# Side-chain replacements in a nanobody against a cupin domain protein

The target was a cupin domain-containing protein from Solirubrobacterales.

Target sequence: MTGFSTVNLLEIEDSTGDRAPGMEARFGRKHLNSRDLGVSLFRYAPNLRSPMAHSHREQEEAYVVVAGSGRVLLDDQVQDLHQWDVVRVAPEIVRAFEAGPNGLDIIAIGGPKPPEGDGVPGTAAWPDAQ

Starting nanobody, numbered sequentially along the chain: QVQLVESGGGLVQAGDSLRLSCAASGLTLSDYLVGWFRQAPGREREFVASINSSGELEYGTDSVKGRFAISRDNAKNTMYLQMNSLKPEDTAVYYCAANDHDLDSWDLYYWGQGTQVTVSS

Every structure here was modelled, and every statement about binding is a prediction drawn from those models rather than a measurement.

## 1. Y110W

Y110, in the nanobody's CDR3 loop, rested against target R19. Replacing it with tryptophan left predicted affinity essentially unchanged, and the starting design remained the parent sequence. The larger ring also lay against R19 and apparently found nothing more to grip.

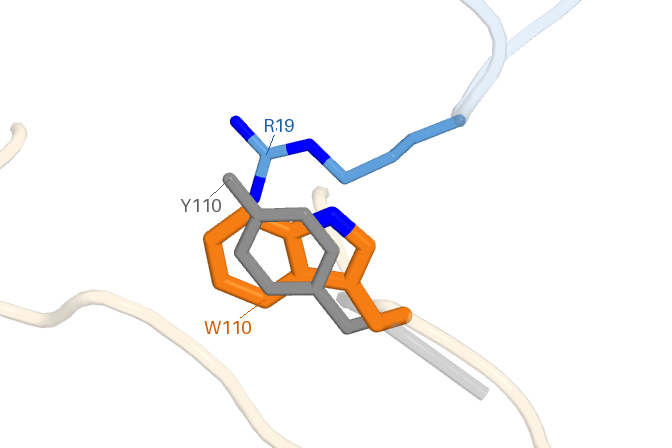
Y110W beside target R19, with the old side chain in gray, the new one in orange and target residues in blue. The close-ups each come from a single predicted structure, whose polar contacts are dashed; the description keeps to bonds found in a majority of the models.

## 2. D104N

D104 in CDR3 formed salt bridges with target R29 and K113 and lay against target F27. With asparagine there, the variant was predicted to bind more weakly and was dropped. N104 only grazed target F27, F42 and E61, while binder W106 lost contact with target G117 and D118. Asparagine is nearly the same size as aspartate but neutral, so the missing charge was the likely cause.

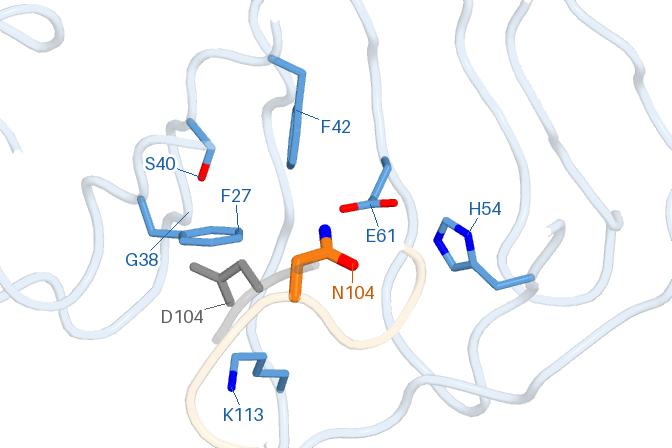
D104N among target residues including F27, F42, E61 and K113.

## 3. E58D

This replacement shortened a CDR2 glutamate that touched target V120. Predicted affinity rose, and the variant became the parent sequence. D58 kept the V120 contact and added a salt bridge to target R57, although binder H101 lost its hydrogen bond to the backbone of target E116. The shorter side chain probably placed the same charge better for pairing with the arginine.

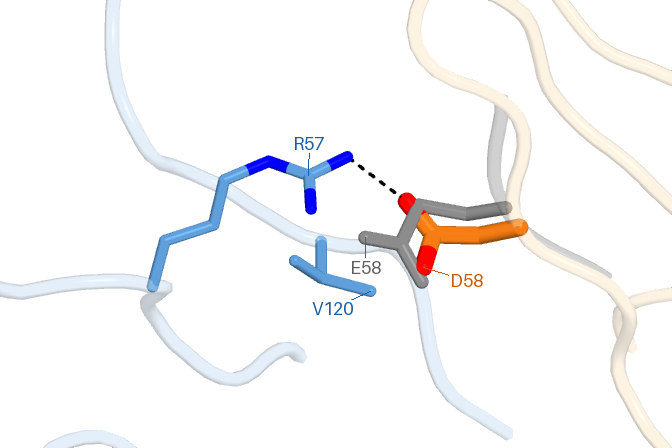
E58D with target R57 and V120.

## 4. S50T

S50 in CDR2 sat against target P121, and threonine added a methyl group to it. Predicted affinity fell, so serine stayed. T50 still met the proline, but binder L33 no longer did, and binder E44 and E46 lost their respective contacts with target R49 and T123. The extra bulk may have nudged the two surfaces out of register.

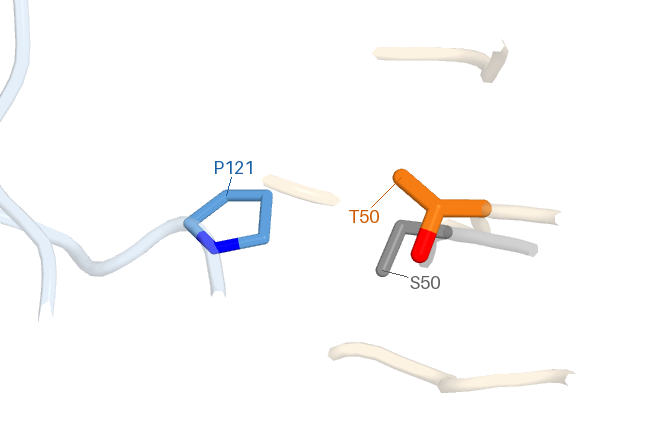
S50T next to target P121.

## 5. E56I/Y109Q

Binder E56 in CDR2 formed a salt bridge with target R57 while lying near the like-charged target E116, and binder Y109 in CDR3 leaned on target M52. The double variant was predicted to bind more weakly, and neither replacement was kept.

I56 touched both R57 and E116 but could not form a salt bridge, and Q109 still reached M52. Other CDR3 contacts shifted, including the loss of a hydrogen bond from the backbone of binder L103 to target K113. Losing the attraction may have outweighed relieving the repulsion, but the effects of the two replacements could not be separated.

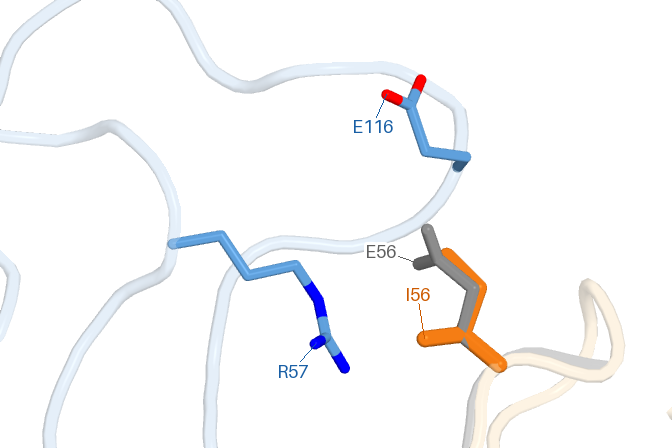
E56I with target R57 and E116.

## 6. S50D

Binder S50, which contacted target P121, was next replaced with aspartate. Predicted affinity fell sharply, and the parent sequence stood. D50 hardly reached the proline, and binder L33, E44 and E46 lost the same contacts as with threonine, though binder N52 now touched target E116. The site seemed to have little spare room, and confining a charge beside a nonpolar ring probably added a further cost.

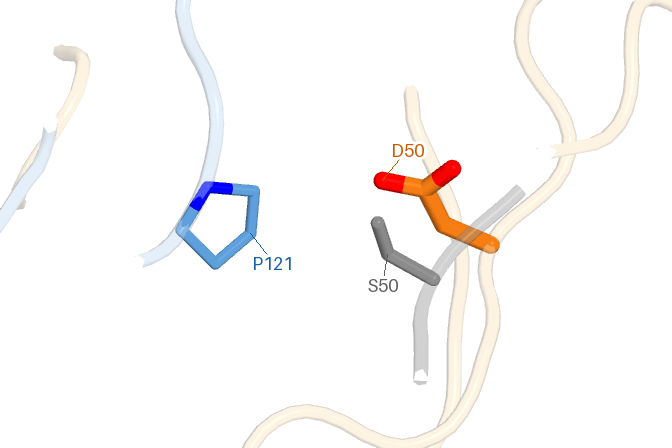
S50D beside target P121.

## 7. L33R

L33 in CDR1 also lay against target P121. The arginine variant was predicted to bind more weakly and was set aside. R33 kept the proline contact and hydrogen-bonded to the backbone of target G119, but brought its positive charge near target R57. Repulsion may have contributed, as may the exchange of a hydrophobic side chain for a polar one.

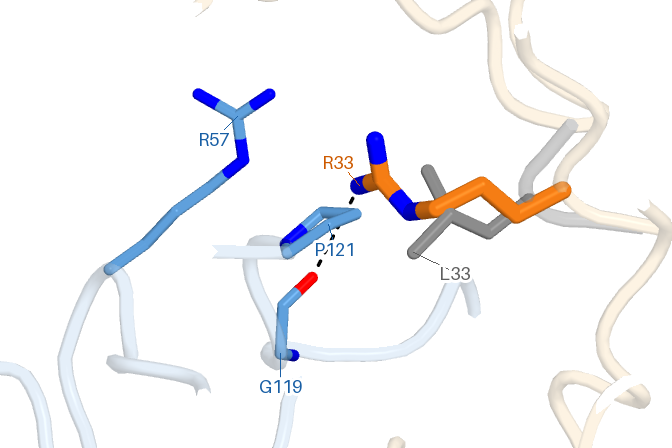
L33R with target R57, G119 and P121.

## 8. L33Q

Glutamine, polar but uncharged, then replaced the same leucine beside target P121. Predicted affinity again fell, and L33 was retained. Q33 touched P121 and hydrogen-bonded to the backbone of target G119, with no charge conflict. Repulsion therefore could not explain both results, and a preference for a hydrophobic side chain here seemed more likely. A polar group must give up bonds to water on entering an interface, so a new hydrogen bond is not always a net gain.

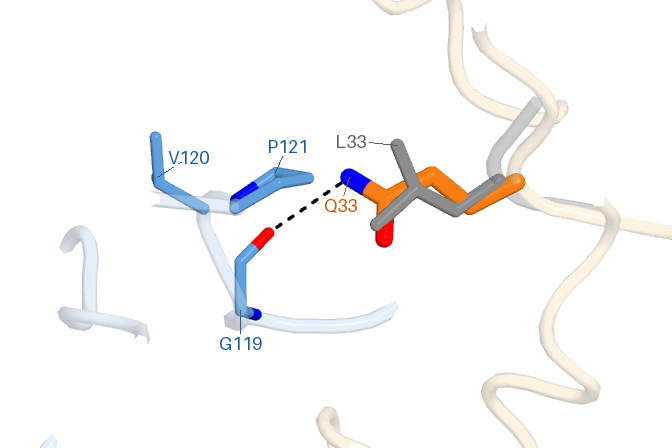
L33Q with target G119, V120 and P121.

## 9. S54G

S54 in CDR2 only brushed target E116. Removing its side chain made no appreciable difference to predicted affinity, and the parent sequence was kept. Glycine was similarly peripheral, while binder S53 and H101 gained hydrogen bonds to the target backbone at E116 and P115, respectively. The contacts did not reveal why these brought no benefit.

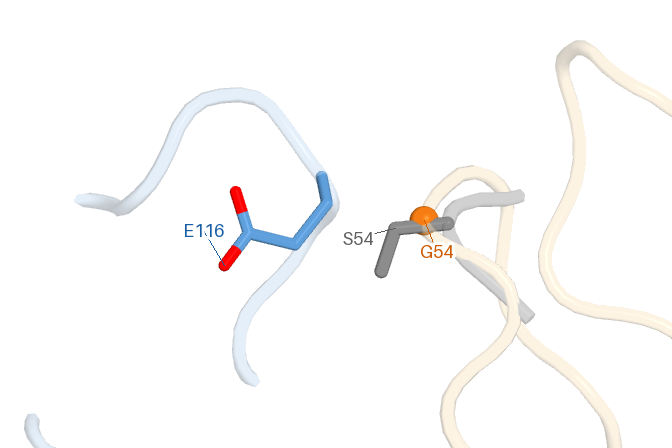
S54G near target E116.

## 10. L33F/L108F

Two binder leucines became phenylalanines: L33, against target P121, and L108 in CDR3, against target S15, T16, M23 and F27. Predicted affinity held about level, so neither was carried forward.

F33 stayed on P121, and F108 extended its reach to target R19, A20 and A25. Binder H101 and D107 gained hydrogen bonds to the target backbone, but framework residues E44, E46 and F47 lost contacts with target R49, T123 and G122, respectively. Gains and losses may have cancelled, though neither replacement was tried alone.

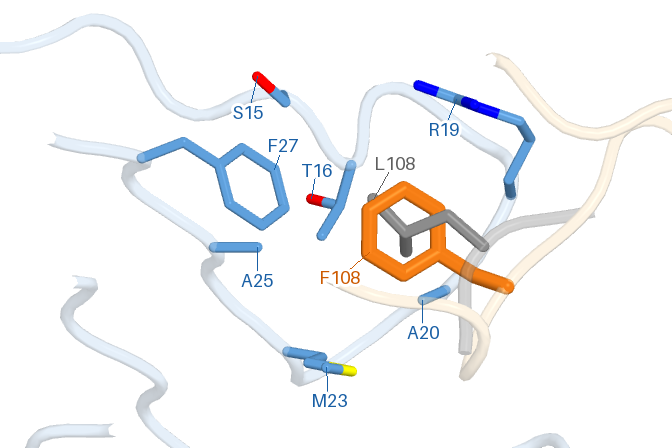
L108F among target S15, T16, R19, A20, M23, A25 and F27.

## 11. W106L

W106 in CDR3 spread across target H54, H56, G117, D118 and G119. With leucine in its place, the nanobody was predicted to bind more tightly, and W106L joined E58D in the parent sequence.

L106 touched target H54, G119 and V120. Binder H101 gained a hydrogen bond to the backbone of target P115, and the backbone of binder L108 gained one to target R19, although L108 left target M23. The smaller side chain plausibly allowed the whole loop to settle more comfortably.

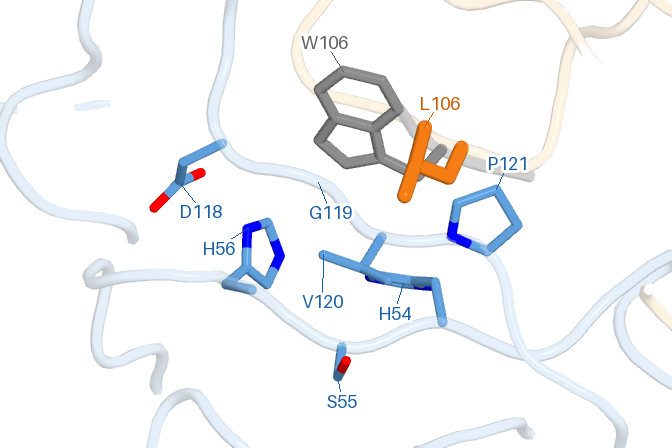
W106L among target residues including H54, H56, D118, G119 and V120.

## 12. S54G

In the new parent sequence, binder S54 rested more fully on target E116, and glycine was tried there again. Predicted affinity scarcely moved, so serine remained. G54 made only glancing contact with E116, suggesting that the serine side chain contributed little in either setting.

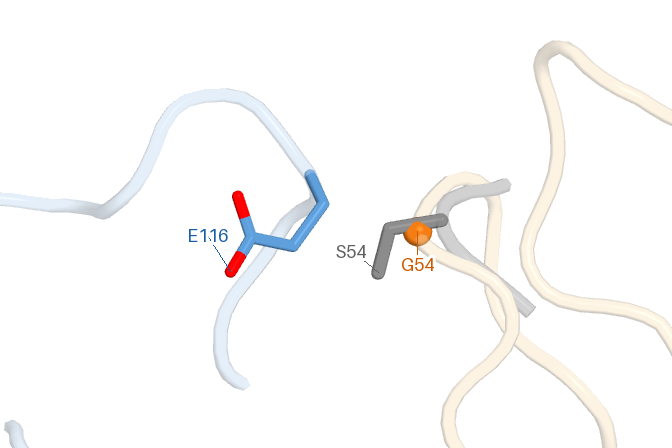
S54G alongside target E116.

## 13. H101P/Y109M

Binder H101 lay against target E116 and hydrogen-bonded to the backbone of target P115, while binder Y109 rested on target M52. Predicted affinity rose when they became proline and methionine, and both replacements entered the parent sequence.

P101 kept the E116 contact and formed a backbone hydrogen bond with target K113, and M109 stayed on M52. Binder L106 now also touched M52, and binder D107 hydrogen-bonded to its backbone. In CDR2, N52 reached target E116 while S50 left target P121. Proline may have steadied the loop, and flexible methionine may have suited its nonpolar neighbour, but neither could be credited individually.

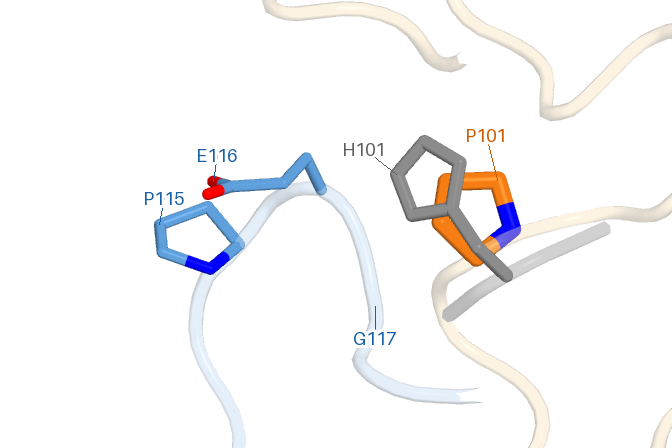
H101P with target P115, E116 and G117.

## 14. L106F

Binder L106 now nestled among target M52, H54, G119, V120 and P121. Phenylalanine lowered predicted affinity, and leucine was kept. The ring touched the same residues, but the loop's other contacts changed. Binder L103 lost its backbone hydrogen bond to target K113, and binder D104 gave up target F27 and its salt bridge with target R29 for contacts around target K113, G117 and D118. Since leucine also outperformed tryptophan, aromatic bulk here probably strained the loop's fit.

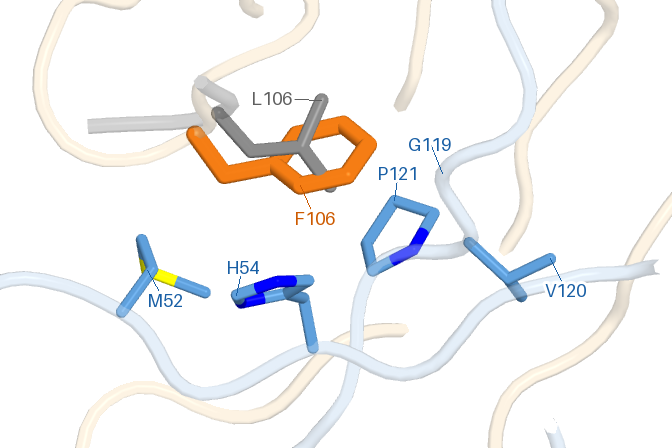
L106F among target M52, H54, G119, V120 and P121.

## 15. D102E

D102 in CDR3 lay against target K30, formed a salt bridge with it, and made a backbone hydrogen bond to target K113. The glutamate variant was predicted to bind about as tightly and was not adopted. E102 packed less against K30 but preserved both polar interactions, suggesting that this position tolerated either length of acidic side chain.

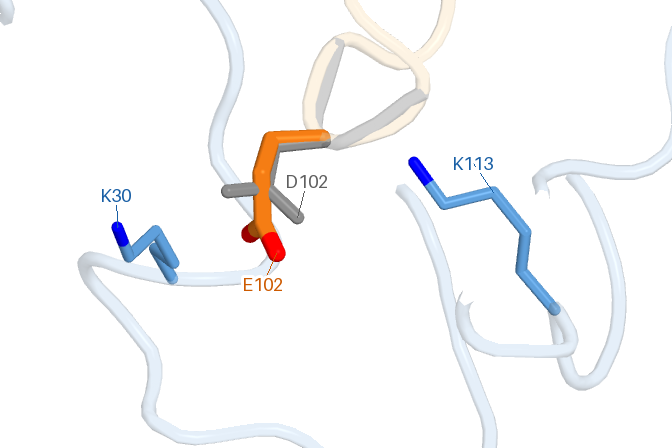
D102E with target K30 and K113.

## 16. D58L

Binder D58 paired with target R57 and touched target V120. When leucine replaced it, predicted affinity fell, so aspartate stayed. L58 retained V120 but lost the salt bridge. Binder E56 also packed less against R57, and binder D107 lost its hydrogen bond to target M52. Of the three residues tried at position 58, only aspartate paired with R57, which probably explained its advantage.

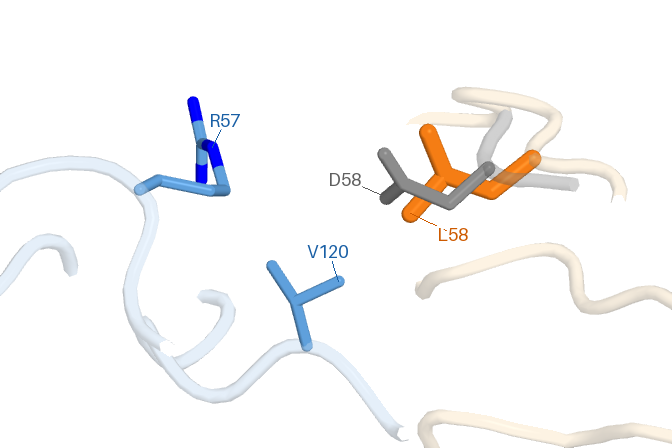
D58L with target R57 and V120.

## The final design and what the predictions favored

The best design carried E58D/H101P/W106L/Y109M. It was predicted to bind far more tightly than the starting nanobody, and its interface was modelled with confidence.

Final sequence: QVQLVESGGGLVQAGDSLRLSCAASGLTLSDYLVGWFRQAPGREREFVASINSSGELDYGTDSVKGRFAISRDNAKNTMYLQMNSLKPEDTAVYYCAANDPDLDSLDLMYWGQGTQVTVSS

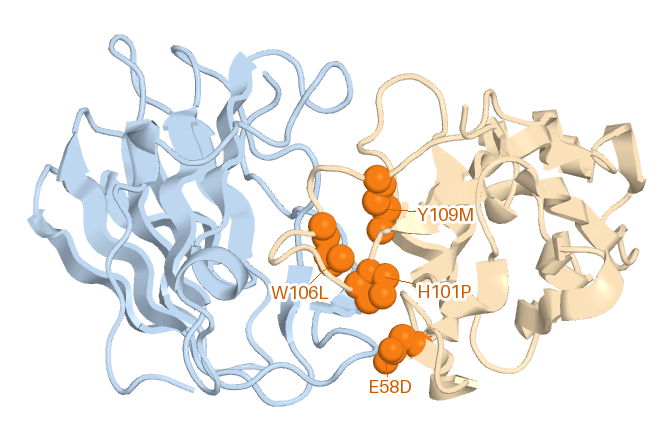
The final complex, with the target in pale blue, the binder in pale orange and side chains that differ from the start as orange spheres.

The predictions favored acidic binder residues facing the target's basic ones: D104 toward R29 and K113, D58 and E56 toward R57, and either aspartate or glutamate at 102 toward K30. They also favored a hydrophobic residue at binder position 33, a small serine at 50, leucine at 106, and the pairing of P101 with M109. Binder framework residues F37, F47 and W111 covered the target's M52 and P121 region in the model but were never varied, while the replacements at 54 and 110 mattered little.

The changes to avoid, by these predictions, were removing the charge at binder position 58 or 104, putting a polar side chain at 33, adding bulk or especially negative charge at 50, and placing an aromatic ring at 106.